# Shaping a nanobody against a polymer-forming cytoskeletal protein

The target is a polymer-forming cytoskeletal protein from Bacillota.

Target sequence: MEEKRGNRQIQTVIGKETSFQGTISSTENIQIDGKQEGEITTKGTIIISETGEGQGTVHADNLFIAGALQGEAKITRKLEIFATGKFQGEAEMAIFIVEEGAGFHGTCQQNKK

Starting nanobody, numbered sequentially along the chain: QVQLVETGGGLVQPGGSLRLSCTASGFTDDIFYDHWVRQAPGKGLEWLSSIFVSLGPPSYADSVKGRFTISRDNAKNTLYLQMNSLQPDDTAVYFCARSDFSSVGGYFDYWGQGTQVTVSS

Folding the sequences together gives this model.
Amino acid sequence: MEEKRGNRQIQTVIGKETSFQGTISSTENIQIDGKQEGEITTKGTIIISETGEGQGTVHADNLFIAGALQGEAKITRKLEIFATGKFQGEAEMAIFIVEEGAGFHGTCQQNKK
Amino acid sequence: QVQLVETGGGLVQPGGSLRLSCTASGFTDDIFYDHWVRQAPGKGLEWLSSIFVSLGPPSYADSVKGRFTISRDNAKNTLYLQMNSLQPDDTAVYFCARSDFSSVGGYFDYWGQGTQVTVSS
Repeated sequence: MEEKRGNRQIQTVIGKETSFQGTISSTENIQIDGKQEGEITTKGTIIISETGEGQGTVHADNLFIAGALQGEAKITRKLEIFATGKFQGEAEMAIFIVEEGAGFHGTCQQNKK
Repeated sequence: QVQLVETGGGLVQPGGSLRLSCTASGFTDDIFYDHWVRQAPGKGLEWLSSIFVSLGPPSYADSVKGRFTISRDNAKNTLYLQMNSLQPDDTAVYFCARSDFSSVGGYFDYWGQGTQVTVSS
């Protein structure tokens, strides 16, 4: 039985010039181009772009990092860190992809899919 | 219902430049990987370049680094490949391809029909 794909559209964007401190809760996809401090929880995908900086806890189905994230990432499916991406802290995921050049400092636990 | 269509191929002299375009239609996604792949006469497929939407750094095969540049215009849902310093061994059919964001192992889910690039005097 083929599993349906999740939502592929981005509904929330923290802009490049925006700094937000607080909690974001969503069921949809979130893109961080600016600065976010606090907790982000979604059933969807979080993208931290090259200009994006995150600090705190991230709960998501998928997480893509081209910028920086410091703290905890609890990802139910895929965590991918691109060549420009940097992560520091604790991470949980089912699928872990780290591109050449990416930075990872801390611990990770790969969970059953 | 979904479609990728390449344009911009043609005949060019050695040392010349060409820009390929790949227009996506029927896709509703904002999150995906786009790729350029080529097939020279009598050879297999050669991956050239990839980009994760316009948000991550592009990647390139060693054979084209410094000469080819991948980019996207998200508003036009169009992928580009700028090819400079073309040589005869760049002659090939060039394909764009798209991978789902949840894919594992680098498989390409969708392919265009290809556009011919011929580098010859």

Every structure and binding effect described here is computed, and none has been measured.

## The CDR1 and CDR3 loops

What happens when the binder's CDR1 takes I31E and Y33S? Predicted affinity is far lower than for the starting design, which remains the reference. I31 had nestled among target I10, N29, T45 and I47, while Y33 hydrogen-bonded to target K78 and E80. A charge in that largely nonpolar site may be costly, but the candidate cannot be placed reliably.

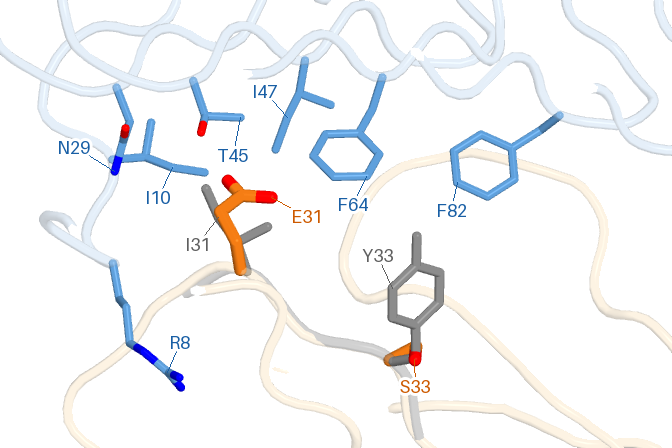
I31E and Y33S laid onto the earlier pose near target I10, I47 and F64, with old side chains gray, new ones orange and target residues blue. Throughout, dashed lines are the polar contacts of just the one model drawn; the discussion ignores those that don't recur across predictions.

How do F101P and S103A fare in CDR3? They are predicted to diminish binding. Binder F101 had rested against target R8 and F64, and both replaced residues hydrogen-bonded through their backbones to target K78. The new pose is too uncertain to show why.

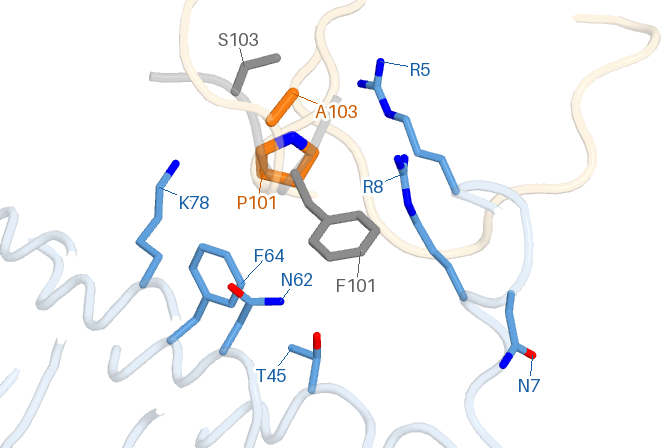
F101P and S103A near target R8, F64 and K78.

## CDR2 and nearby position 33

What do S54V and P57I do in CDR2? They are predicted to boost binding, and both enter the reference. Binder S54 had no stable partner, whereas valine meets target I10 and I47, plausibly helping to bury them. Binder I57 keeps proline's contact with target F82 but not A83 or T84. The gain comes although binder Y33 and S103 lose their bonds to target K78.

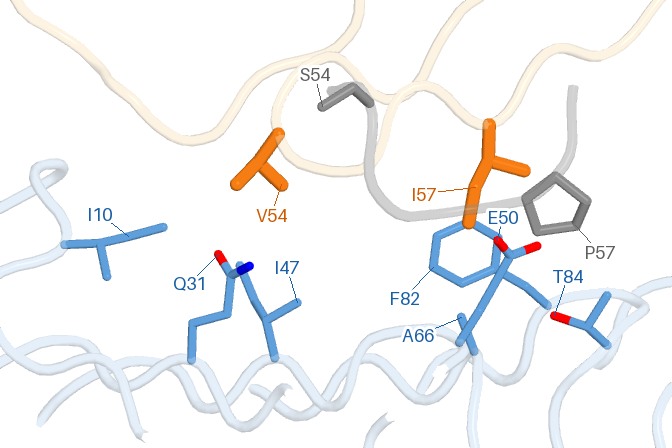
S54V and P57I near target I10, I47 and F82.

What if Y33F accompanies the reversal I57P? This candidate is far inferior by the score. Binder F33 trades a hydrogen bond with target E80 for packing against F64 and F82, and the proline regains target A83 and T84. These contacts do not explain the drop.

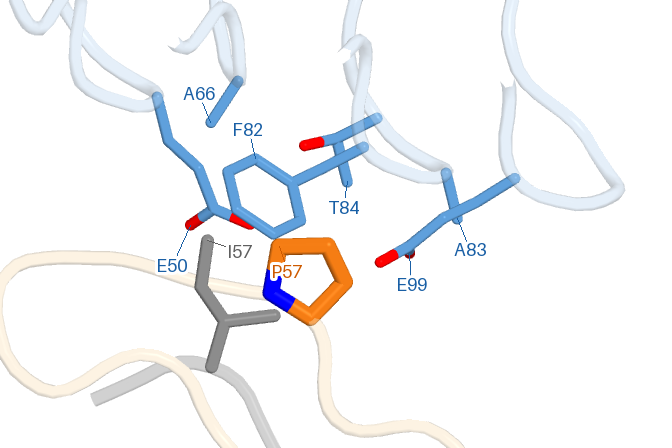
I57P beside target F82, A83 and T84.

## The middle of CDR3

How does F101P fare when paired with S102G? Predicted affinity is far higher, and both are carried forward. Proline retains the contact with target F64 and makes a backbone bond to K78 that the reference lacked. Glycine gives up serine's bond to target R8 but keeps the backbone bond to R77. Binder S103 also regains target K78, and binder D30 bonds to target N29. Rigid proline beside flexible glycine may suit this turn, though neither can be credited alone.

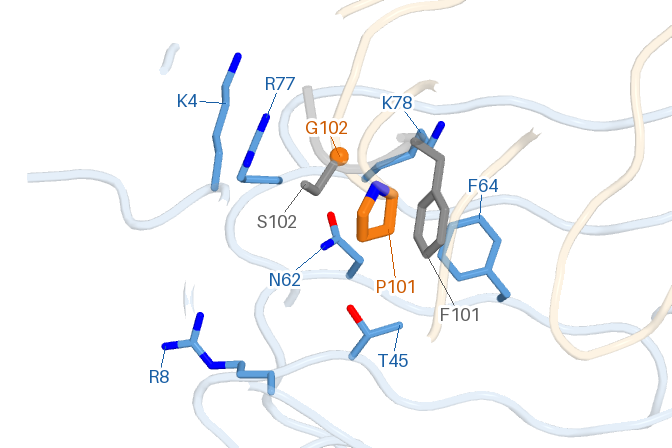
F101P and S102G near target F64, R77 and K78.

And D100E with P101I? The candidate is less likely to bind, by the model. Neither acid at binder position 100 holds a lasting contact. Isoleucine keeps proline's contacts and adds target T45, while binder D30 loses target N29. Loop shape may matter more than extra packing.

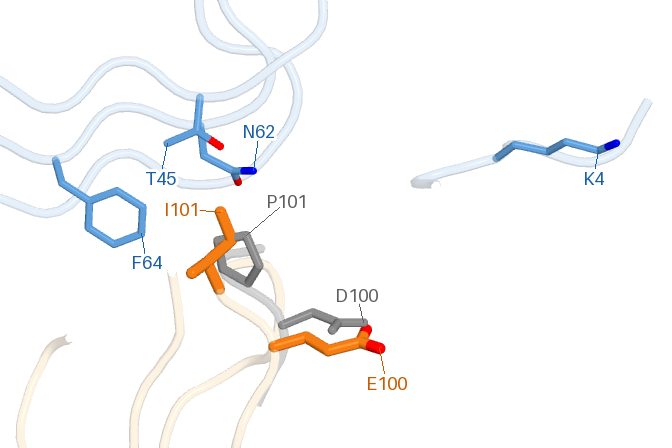
D100E and P101I near target T45, N62 and F64.

## CDR1 and CDR2 together

What follows from D30L in CDR1 and L55M in CDR2? Predicted affinity is much lower. Binder D30 had lain against target Q9 and I10, hydrogen-bonding to the I10 backbone and to N29. Leucine's side chain cannot make such bonds and finds no steady partner. Methionine adds target A66 and F82 to the existing I47 and S49 contacts, so the lost aspartate seems the likelier cause.

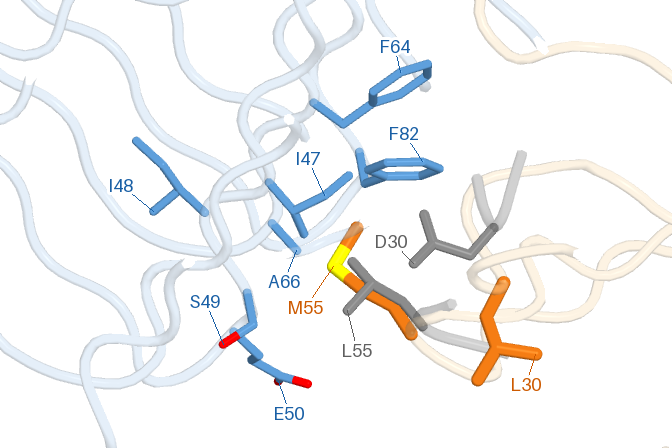
D30L and L55M, with target I47, S49, A66 and F82.

How do the same loops respond to I31M and F52S? The pair is predicted to diminish binding greatly, and no dependable pose emerges. Binder I31 had sat by target I10, N29, T45 and I47, and binder F52 had covered target I47, F64 and F82. A small polar serine probably cannot replace that ring, though methionine may contribute too.

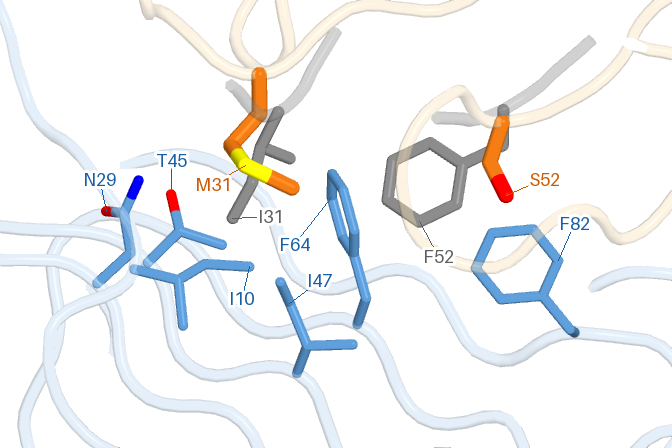
I31M and F52S near target I10, I47, F64 and F82.

## CDR3 and the aspartates of CDR1

What comes of P101Y with G102S? The result is inferior by the score. Tyrosine preserves proline's contacts and adds target N62, but serine only grazes target R77, where glycine made a backbone bond. Binder D30 loses target N29, and binder F52 loses target I47, suggesting that changes in this turn shift the other loops.

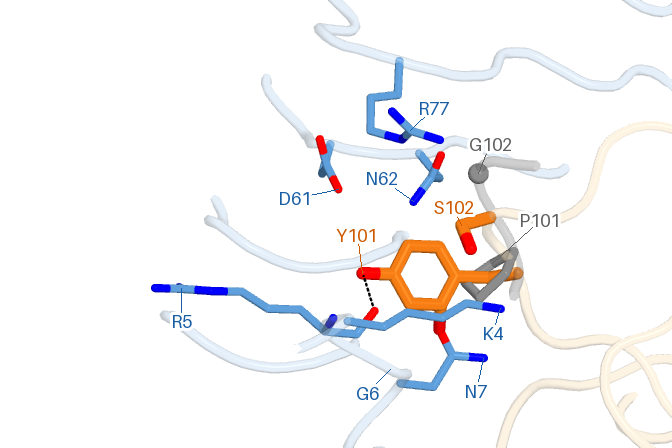
P101Y and G102S near target N62 and R77.

Do G102M and V104L change the prediction? Yes, predicted affinity is lower. Methionine keeps the backbone bond and reaches target R8, T45 and N62, while leucine touches target R77 as well as I95. Binder I31 loses target T45, however, and binder D30 loses target N29. The added bulk may displace CDR1.

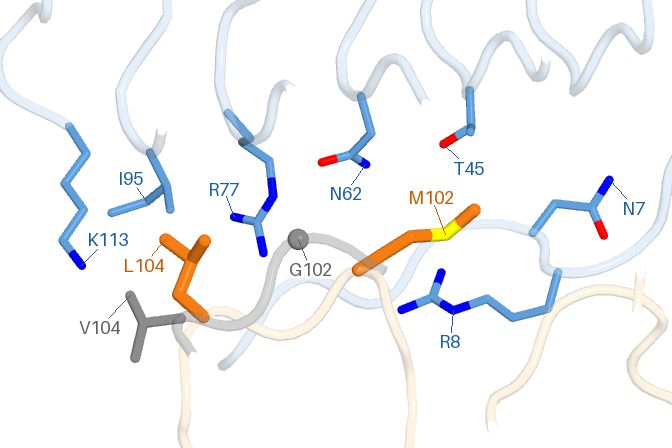
G102M and V104L near target R8, T45, R77 and I95.

What about D29T in CDR1 with D100Y in CDR3? By the model, this candidate is less likely to bind. Threonine exchanges a bond to the target's R8 backbone for bonds to E3, and tyrosine engages target E3 and R5 from a previously idle position. Binder P101 and S103 both lose their backbone bonds to target K78, which the new contacts apparently do not repay.

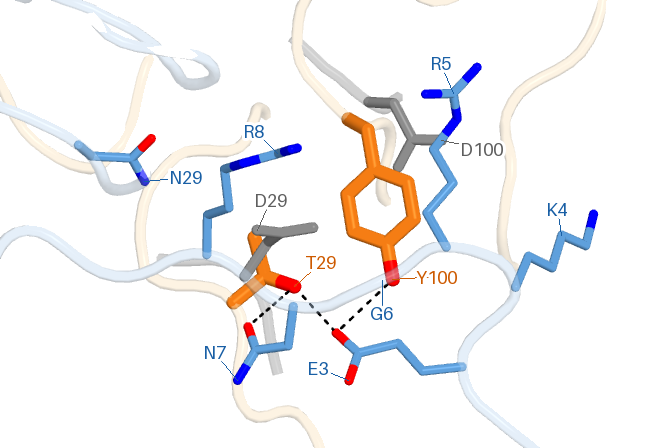
D29T and D100Y near target E3, R5 and R8.

Where do D30M and P101T leave the design? It is far inferior by the score. Threonine retains proline's contacts with target F64 and K78, but methionine merely brushes target N7, R8 and Q9. As with D30L, losing the aspartate's hydrogen bonds is a plausible cause.

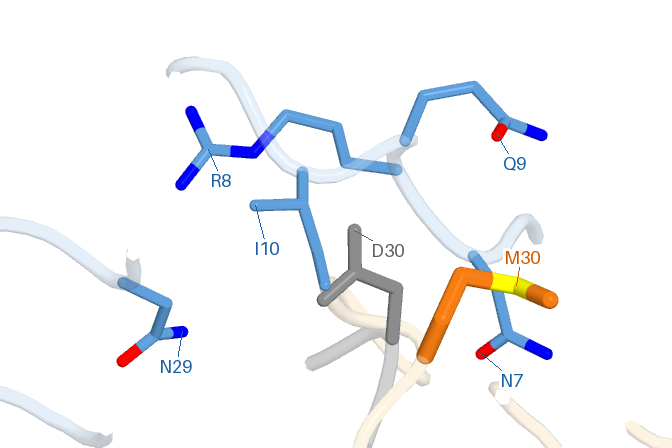
D30M beside target Q9, I10 and N29.

## Around target F64 and K78

What is the effect of Y33F in CDR1 with G105P in CDR3? The candidate is superior by the score and becomes the reference. Phenylalanine leaves target E80 for the ring of F64. Proline settles against target I97, which glycine hardly reached, and binder V54 regains target I10. Added nonpolar burial may explain the gain. Y33F also appeared in a much poorer candidate with I57P, so its own contribution is unresolved.

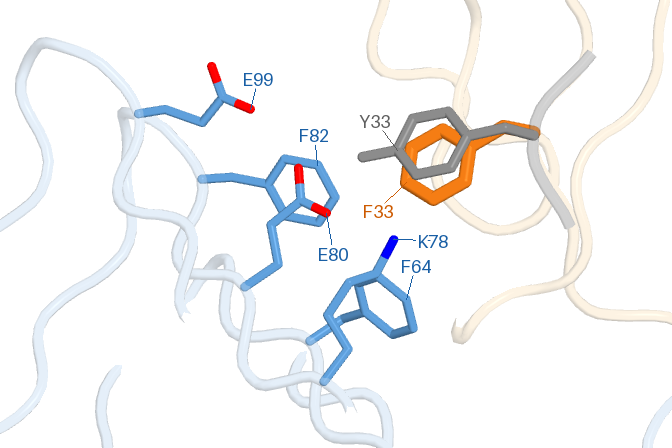
Y33F near target F64, E80 and F82.

How does CDR3 take S103W and P105L? They are predicted to diminish binding sharply. Tryptophan keeps the backbone bond to target K78 without adding any packing, and leucine loses target I97. Binder D30 also loses its backbone pairing with target R8. Proline's shape may count for more than hydrophobicity at position 105.

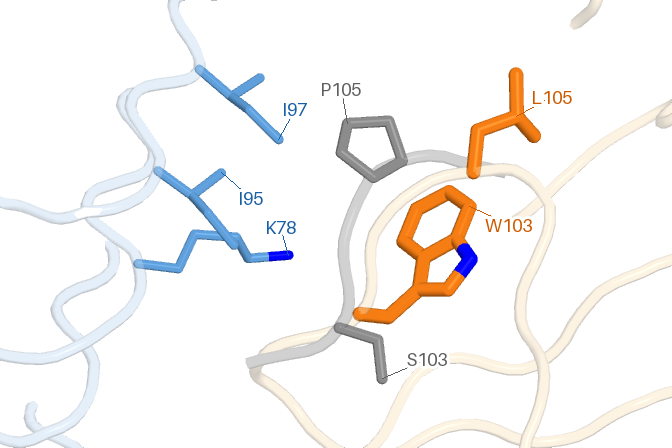
S103W and P105L near target K78, I95 and I97.

What if V54L in CDR2 joins P101Q in CDR3? Predicted affinity is lower. Leucine touches target I10 and I47 as valine did, and glutamine adds a hydrogen bond to target T45. Yet binder D30, I31 and F52 lose target N29, I10 and I47 respectively, hinting at a poorer overall fit.

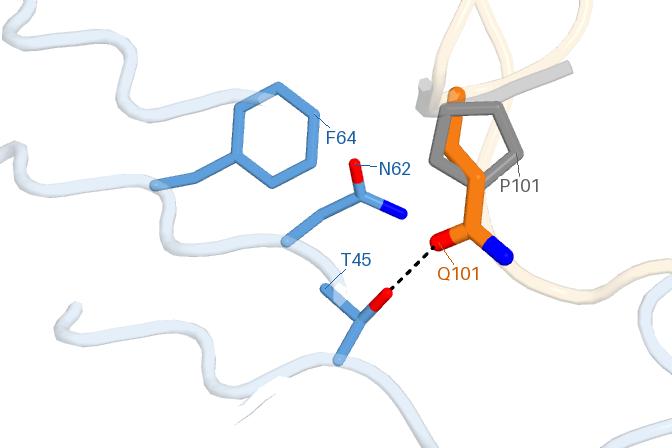
P101Q near target T45, N62 and F64.

How do F52Y and V54I play out in CDR2? The model makes this candidate far less likely to bind. Tyrosine still covers target I47, F64 and F82, and isoleucine still meets target I10 and I47. The contacts offer no explanation, though there may be little room for an extra hydroxyl or carbon.

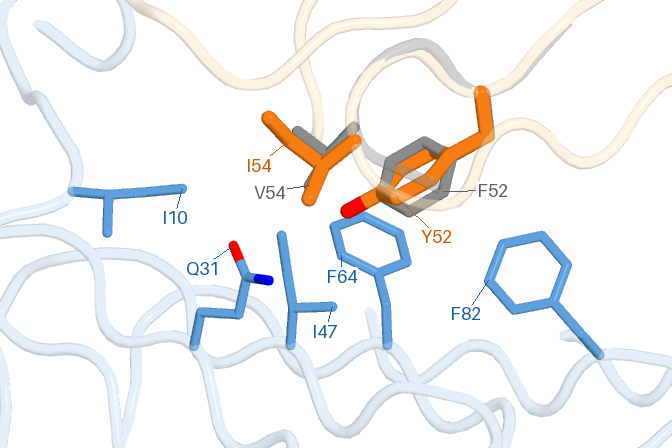
F52Y and V54I near target I10, I47, F64 and F82.

What do F33K in CDR1 and S103N in CDR3 bring? Predicted affinity is about the same, and the reference stands. Lysine swaps packing against target F64 for a salt bridge with E80, but lies near the target's positive K78. Asparagine keeps the backbone bond and adds a bond to target R77, while binder D30 loses its pairing with target R8. Gains and losses may cancel.

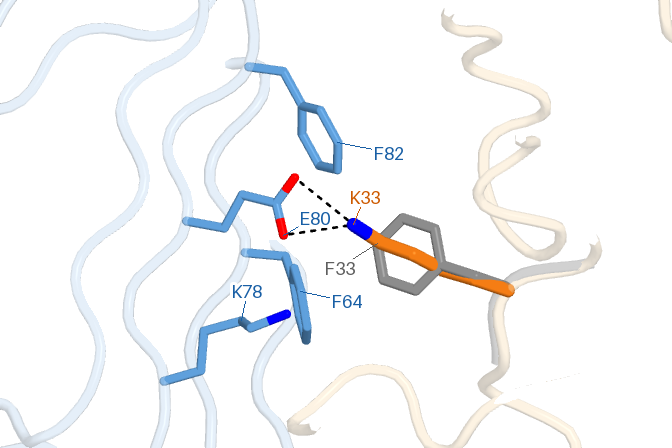
F33K near target F64, K78 and E80.

## The whole interface

The best design carries Y33F, S54V, P57I, F101P, S102G and G105P, and its predicted affinity is far higher than that of the starting nanobody.

Final sequence: QVQLVETGGGLVQPGGSLRLSCTASGFTDDIFFDHWVRQAPGKGLEWLSSIFVVLGIPSYADSVKGRFTISRDNAKNTLYLQMNSLQPDDTAVYFCARSDPGSVPGYFDYWGQGTQVTVSS

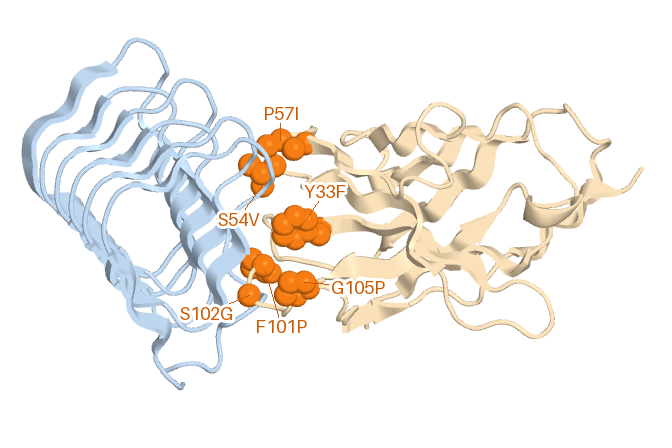
The final complex, with the target pale blue, the binder pale orange and side chains that differ from the start as orange spheres.

What does this target want from a binder? The predictions favor nonpolar cover for target I10, I47, F64 and F82, supplied by binder I31, F33, F52, V54, L55 and I57. Beside that patch they favor an aspartate at binder position 30, hydrogen-bonded to target N29 and the I10 backbone. In CDR3 they favor compact residues: P101, G102 and S103 offer their backbones to target R77 and K78, while binder V104 and P105 rest on target I95 and I97.

The predictions disfavor candidates with a nonpolar residue at binder position 30, replacements for I31 or F52, or larger side chains in place of V54, P101, G102 or P105. Positions 33 and 103 appear to tolerate some polar alternatives. Because the substitutions came in pairs, these single-position preferences remain inferences. Across the candidates, new contacts alone are a poor guide to predicted binding, especially when they disturb the bonds of D30 or the CDR3 backbone.